Target: Membrane-associated initiation of head vertex

Target sequence: MKITTEQALIDKGREILESHLEDIQRTPGYLGWRIQEAVDFLPRKNKEIEVRSLFLLVKVDGDAIYKDVASHIEQIEEKAYKEFADLVVEHNIEGKVNIFILMDFEES

Starting minibinder sequence: GPSIEGMRVVLKDPVTPKQDEAIRYALAVQAEAFDAAAAAKDDPDEDDDEILKRLLASLEAGPIMRGEIRDFLRELAQ

Predicted complex (target, then binder):
């Protein structure tokens, strides 16, 4: 049951991230996107706590104006995170999951 | 900024070294926020899982943490 609950949260996080892809694709210098899943193992006393995170990685032309790109991505991430956090609270979903949107500038 | 040394992180798919570094820094900021929340807990019986769940869905702490990640990554890009 816990795996099902955590996986449901992963699925919802992915849906939220994907729902913003049209806006992501309007990023100045946009070159592509991908979603990566990561597990971070946090050491605690006699155990490790697993935290799963989804990263929407946005590839951007290294020649793009950084401030315009950063502002655009930040606004989208704030909106996506609010949607995600509201969903977790509203449905009392169990799981240690977060979502992120990060820029990845291509080097020339 | 936060240290990424000694982190144990498993990625589902291969990433570039630059992507790996960015992911690890974001996770390191999150881990620091968790450590701070755990150190500041009022209820000594609240376990780490409960603290972490509360942190990850916090509309107060979340934006602060994300701003910190963005500032750090912006500095790295310079």
């Amino acid at each position: 049951m816990k795996i099902t609950t955590e996986q449901a949260l992963i699925d919802k996080g992915r849906e939220i991230l994907e729902s913003h892809l049209e806006d992501i694709q309007r990023t100045p210098g946009y070159l592509g996107w991908r979603i990566q899943e990561a597990v971070d193992f946090l050491p605690r006393k006699n155990k490790e706590i697993e935290v799963r995170s989804l990263f929407l990685l946005v590839k951007v032309d290294g020649d793009a104006i950084y401030k315009d790109v950063a502002s655009h991505i930040e606004q989208i991430e704030e909106k996506a995170y609010k949607e995600f956090a509201d969903l977790v609270v509203e449905h009392n979903i169990e799981g240690k999951v977060n979502i992120f949107i990060l820029m990845d500038f291509e080097e020339s | 900024g936060p240290s990424i040394e000694g982190m144990r992180v498993v990625l589902k798919d291969p990433v570039t070294p630059k992507q790996d570094e960015a992911i690890r820094y974001a996770l390191a900021v999150q881990a620091e926020a968790f450590d701070a929340a755990a150190a500041a807990k009022d209820d000594p019986d609240e376990d780490d899982d409960e603290i972490l769940k509360r942190l990850l869905a916090s509309l107060e702490a979340g934006p602060i943490m994300r701003g910190e990640i963005r500032d750090f990554l912006r500095e790295l890009a310079q």

All structures and binding outcomes here came from computed predictions, not from measurement.

## Candidate 1: Ala77Phe

For the Ala77Phe variant, binding was expected to be stronger than the starting design's. The alanine, in the binder's third helix, had only grazed the target's Tyr66. Phenylalanine reached the target's Asp104 and Phe105, and burying its ring against that strand probably explained the gain. Among other shifts, binder Gln19 acquired a hydrogen bond to the target's Arg34. The change was carried forward.

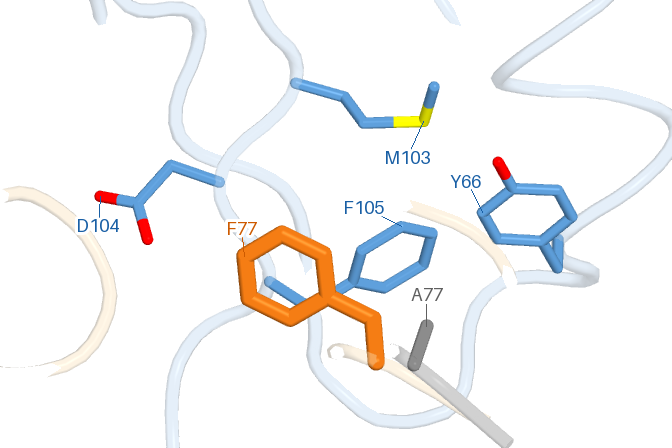
Ala77Phe, with the old side chain in gray, the new one in orange and target Tyr66, Met103, Asp104 and Phe105 in blue. Here and below, any dashes link polar atoms that lie close in one sampled model; a bond that most other predictions lack is treated as absent in the text.

## Candidate 2: Leu59Met

Carrying Leu59Met, the binder was predicted to bind much like the best design so far. Neither leucine nor methionine held a steady contact with the target from this loop position, so exchanging one hydrophobic side chain for another apparently mattered little. Leucine stayed.

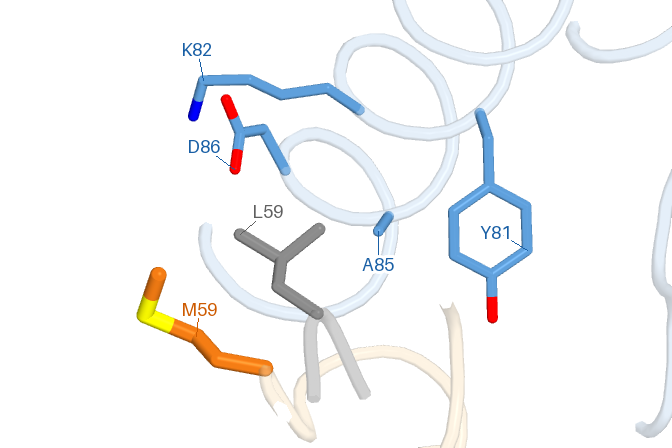
Leu59Met with target Tyr81, Lys82, Ala85 and Asp86.

## Candidate 3: Gly62Pro

Introducing Gly62Pro gave an improvement in predicted binding. Glycine, at the start of the binder's third helix, had scarcely met the target's Tyr81, whereas proline rested against it. Proline pairs well with aromatic rings and restricts the backbone, and either property could have helped. This change joined Ala77Phe in the best design so far.

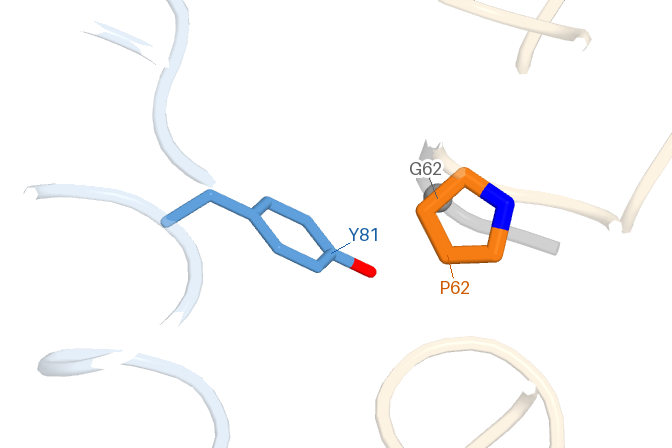
Gly62Pro with target Tyr81.

## Candidate 4: Ala38Tyr

Against the target, Ala38Tyr made for a far worse binder in the prediction. The alanine, in the binder's first helix, had only brushed the target's Arg44. Tyrosine lay against the target's Lys45 and hydrogen-bonded to it, while the binder's second helix lost contact with target Gly95 and some with Val88. The bulky ring may have disturbed how the helices sat, though the contacts did not explain so large a loss. Alanine was retained.

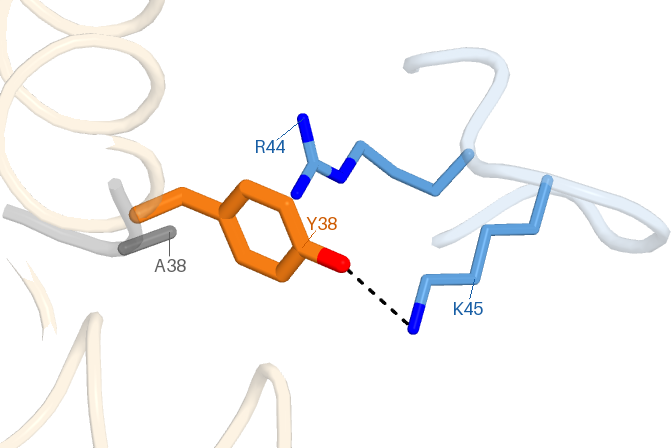
Ala38Tyr with target Arg44 and Lys45.

## Candidate 5: Gln19Phe

The binder was changed by Gln19Phe, and modelled binding was severely impaired. From the binder's first helix, glutamine had hydrogen-bonded to the target's Arg34 and Asp104. Phenylalanine touched target Leu57 and Asp104 but could make neither bond. Extra hydrophobic contact seemed a poor trade for an amide that satisfied both charged partners, and glutamine stayed.

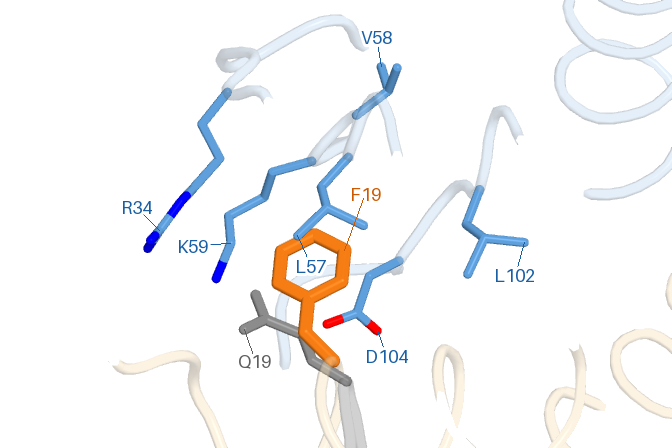
Gln19Phe with target Arg34, Leu57 and Asp104.

## Candidate 6: Asp48Tyr

The Asp48Tyr mutation compromised predicted affinity for the target. Aspartate, in the binder's second helix, had formed salt bridges with the target's Arg44 and Lys47. Tyrosine kept a contact with target Ile49 and added one with Lys96, but the bridges were gone. This basic patch appeared to favor a negative charge over a larger neutral surface. The change was dropped.

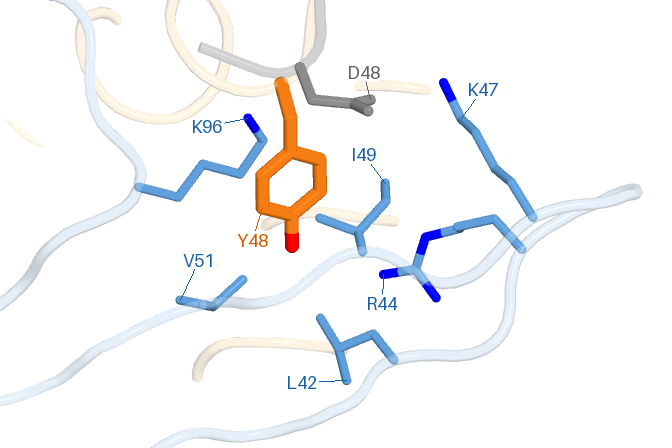
Asp48Tyr with target Arg44, Lys47, Ile49 and Lys96.

## Candidate 7: Pro62Tyr

For the Pro62Tyr variant, binding was expected to be weaker than that of the best design so far. Tyrosine preserved proline's contact with the target's Tyr81, reached Glu77 and Glu78 on the same helix, and hydrogen-bonded to Glu77. Since both glycine and tyrosine fared worse here, proline's compact shape or backbone rigidity probably mattered more than reach. Proline remained.

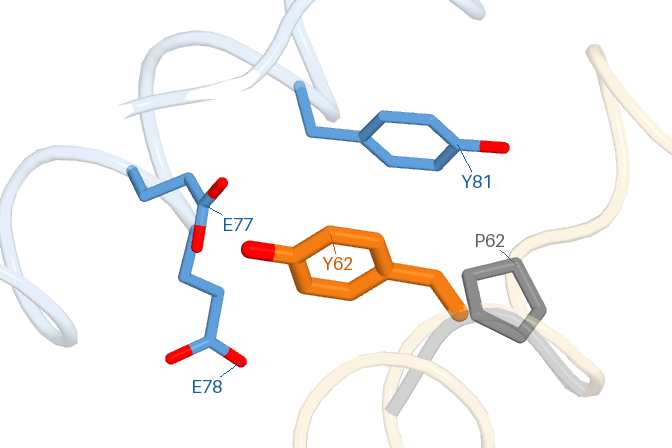
Pro62Tyr with target Glu77, Glu78 and Tyr81.

## Candidate 8: Gln19Lys

Carrying Gln19Lys, the design was predicted to be a much weaker binder. Lysine formed a salt bridge with the target's Asp104, hydrogen-bonded to its Met103 backbone and touched its Leu57. Like phenylalanine, however, it lost the bond to target Arg34. An amide can both donate and accept hydrogen bonds, which plausibly suited glutamine to a site between opposite charges, whereas lysine only donates. Glutamine was kept.

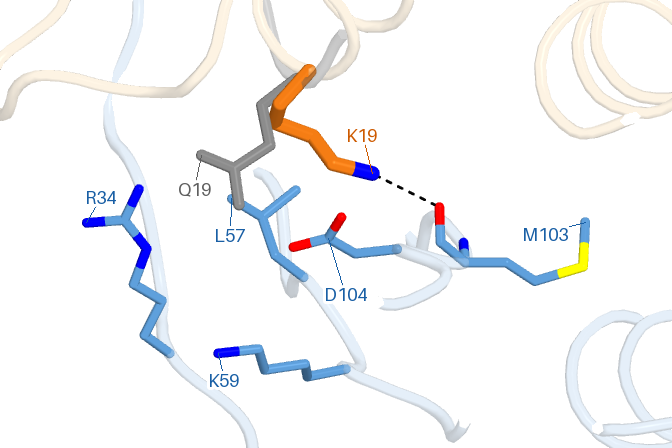
Gln19Lys with target Arg34, Leu57, Met103 and Asp104.

## Candidate 9: Gln30Tyr

Introducing Gln30Tyr produced no clear shift in computed binding. This glutamine, in the binder's first helix, had hydrogen-bonded to the target's Asn98 and leaned on its Phe100. Tyrosine lay against both without the hydrogen bond, so added surface may have offset the lost polar interaction. The best design so far stood.

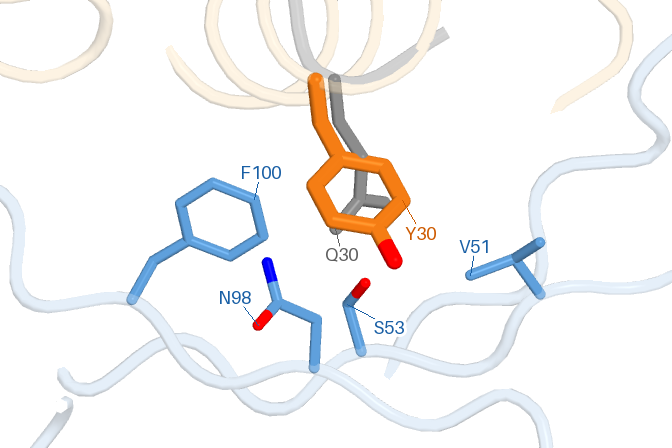
Gln30Tyr with target Asn98 and Phe100.

## Candidate 10: Leu27Phe

Against the target, Leu27Phe made for an essentially unchanged binder in the model. Leucine, in the binder's first helix, had sat against Asp40 and Phe55 in the target's sheet. Phenylalanine spread further, onto target Ala38, Val39 and Ser53, but binder Leu11 lost its own contact with that alanine. The ring may simply have redistributed the packing, and it was not adopted.

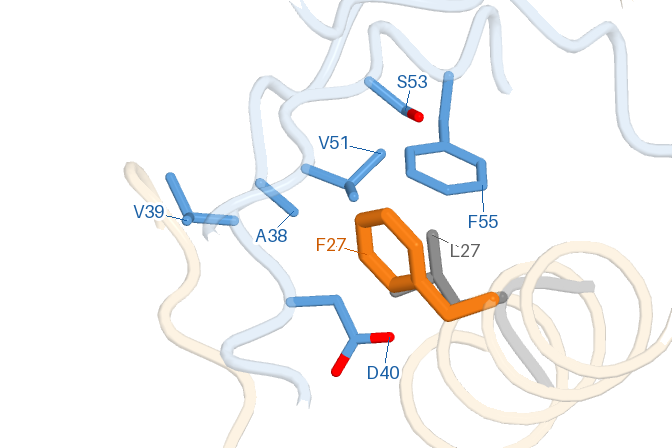
Leu27Phe with target Ala38, Val39, Asp40, Ser53 and Phe55.

## Candidate 11: Leu56Phe

The binder was changed by Leu56Phe, and what followed was an impairment of predicted binding. Leucine, in the binder's second helix, had nestled against Tyr81 and Val88 on a target helix. Phenylalanine left both for target Ala85 and Asn98. Hydrophobicity alone was apparently insufficient, and the flat ring probably fitted this spot less well than branched leucine, which stayed.

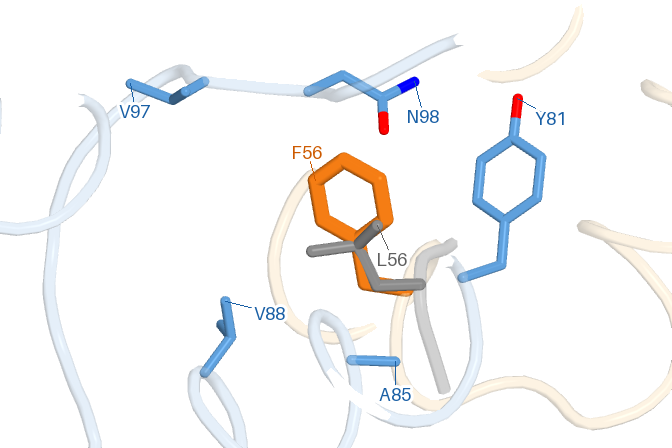
Leu56Phe with target Tyr81, Ala85, Val88 and Asn98.

## Candidate 12: Val10Met

The Val10Met mutation left modelled affinity about where it was. Valine, on the binder's strand, had made a backbone hydrogen bond with the target's Val39 and touched its Phe41. Methionine preserved both and added packing against Val39. The strand pairing ran through the backbone, which probably explained the tolerance. Valine was retained.

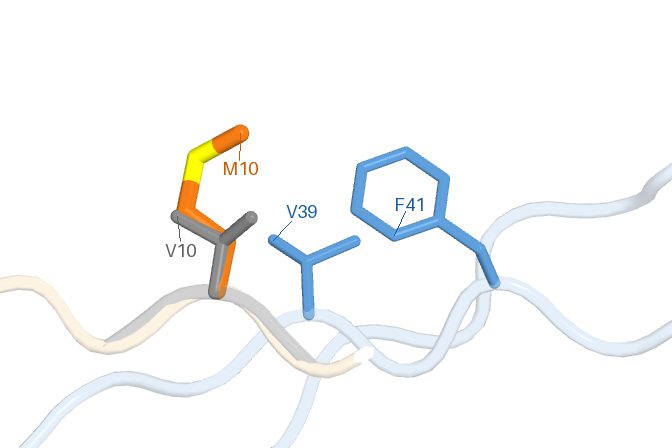
Val10Met with target Val39 and Phe41.

## Candidate 13: Ile23Asn

For the Ile23Asn variant, binding was expected to be far weaker than that of the best design so far. Both side chains touched the target's Phe55 from the binder's first helix, but asparagine put a polar amide against that hydrophobic surface, where shedding water was likely costly. Binder Lys12 also lost its hydrogen bond to target Gln36 and its salt bridge with Glu37. The change was discarded.

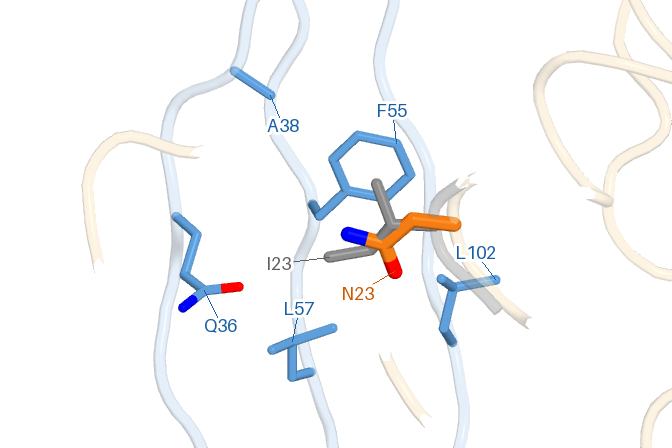
Ile23Asn with target Gln36, Ala38, Phe55, Leu57 and Leu102.

## Candidate 14: Ala38Leu

Carrying Ala38Leu, the design was predicted to be a weaker binder. Where alanine had grazed the target's Arg44, leucine found no lasting contact, and binder Asp48 lost its hold on target Arg44, Lys47 and Ile49. Together with the tyrosine result, this suggested that bulk here unsettled neighboring interactions, although the two variants disturbed different ones. Alanine stayed.

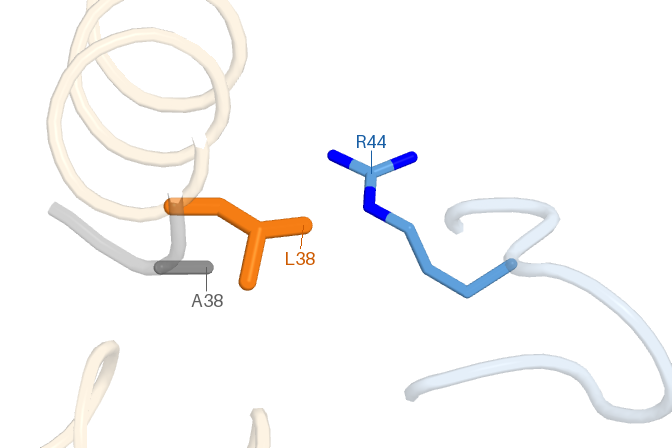
Ala38Leu with target Arg44.

## Candidate 15: Asp48Ser

Introducing Asp48Ser brought a decline in computed binding. Serine still touched the target's Ile49 and hydrogen-bonded to its Lys96, but gave up the salt bridges to target Arg44 and Lys47. A small and a large neutral residue had now both fallen short, pointing to charge as aspartate's main contribution. Aspartate was kept.

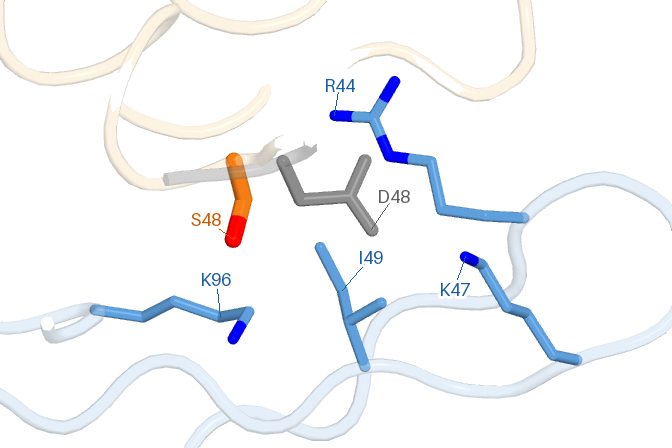
Asp48Ser with target Arg44, Lys47, Ile49 and Lys96.

## Candidate 16: Leu27Ile

Against the target, Leu27Ile made for a binder predicted to match the best design so far. Isoleucine met the same target residues as leucine, Asp40 and Phe55. As phenylalanine had also been tolerated, this position seemed to accept hydrophobic side chains of varied shape. Leucine remained.

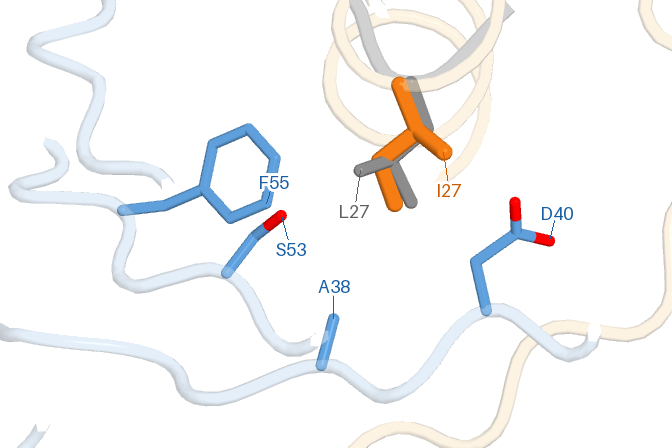
Leu27Ile with target Asp40 and Phe55.

## Candidate 17: Arg74Gln

The binder was changed by Arg74Gln, with no net effect on modelled binding. In the binder's third helix, both arginine and glutamine lay against the target's Tyr66 and shared a hydrogen bond with it that involved the backbone. Neither interaction seemed to need the positive charge. The change was not carried forward.

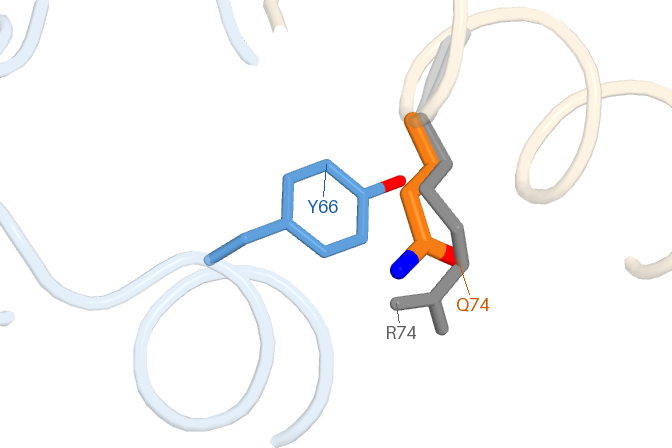
Arg74Gln with target Tyr66.

## Candidate 18: Leu11Phe

The Leu11Phe mutation sharply compromised predicted affinity. From the binder's strand, phenylalanine touched the target's Gln36 and Ala38 just as leucine had, while the binder's second helix lost contacts with target Gly95 and Val88. The local contacts did not account for the drop, though the larger ring may have strained the fit. Leucine was retained.

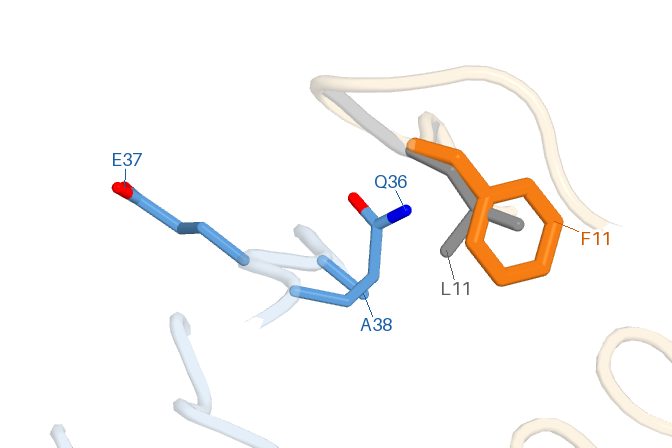
Leu11Phe with target Gln36, Glu37 and Ala38.

## Candidate 19: Leu56Arg

For the Leu56Arg variant, binding was expected to be weaker than that of the best design so far. Arginine kept the contact with the target's Val88, reached its Ala85, and hydrogen-bonded to its Asn98 and the backbone of its Gly95 and Val97. Like phenylalanine, though, it let go of target Tyr81, suggesting that leucine's fit there outweighed the new polar bonds. Leucine stayed.

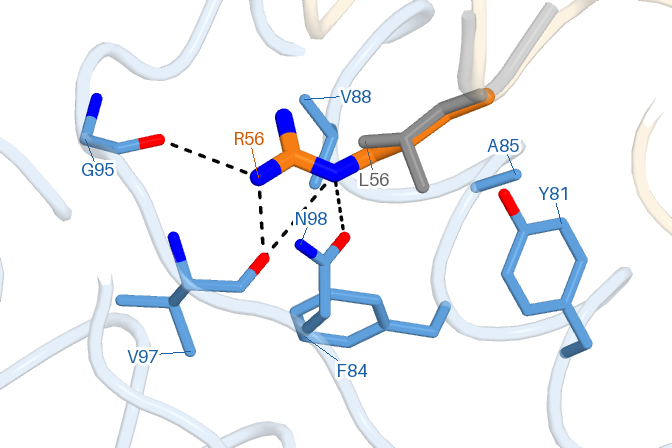
Leu56Arg with target Tyr81, Ala85, Val88, Gly95, Val97 and Asn98.

## The final design

The best design overall was candidate 3, carrying Ala77Phe + Gly62Pro. It was predicted to bind far better than the starting design, with a confidently modelled interface.

Final sequence: GPSIEGMRVVLKDPVTPKQDEAIRYALAVQAEAFDAAAAAKDDPDEDDDEILKRLLASLEAPPIMRGEIRDFLRELFQ

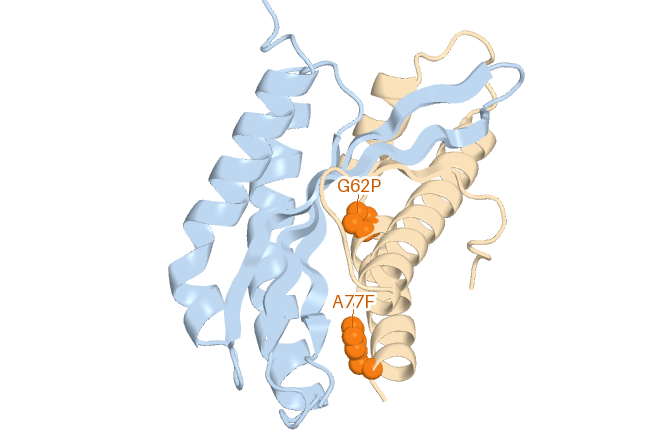
The whole final complex, with the target in pale blue, the binder in pale orange and the Ala77Phe + Gly62Pro side chains as orange spheres.

## What the predictions favored

The predictions favored a binder whose Arg8, Val10 and Lys12 paired through the backbone with the target's Phe41, Val39 and Glu37, while its helices covered the adjoining sheet and helix. Hydrophobic packing appeared to carry much of that interface: binder Leu11 against target Gln36 and Ala38, binder Ile23 against target Phe55, and binder Leu56 against target Tyr81 and Val88. Both predicted gains came where a tiny side chain had hardly reached the target, with an aromatic ring at binder position 77 meeting target Asp104 and Phe105, and proline at binder position 62 meeting target Tyr81.

The favored polar groups matched their surroundings: an amide at binder position 19 between target Arg34 and Asp104, and a negative charge at binder position 48 beside target Arg44 and Lys47. Binder positions 10, 27, 30, 59 and 74 tolerated the replacements tried, without a predicted gain.

The predictions argued against a polar residue at binder position 23, replacing the amide at 19, removing the charge at 48, and adding bulk at 11, 38, 56 or in place of the proline at 62. New contacts did not rescue modelled binding when they came at the cost of these existing fits.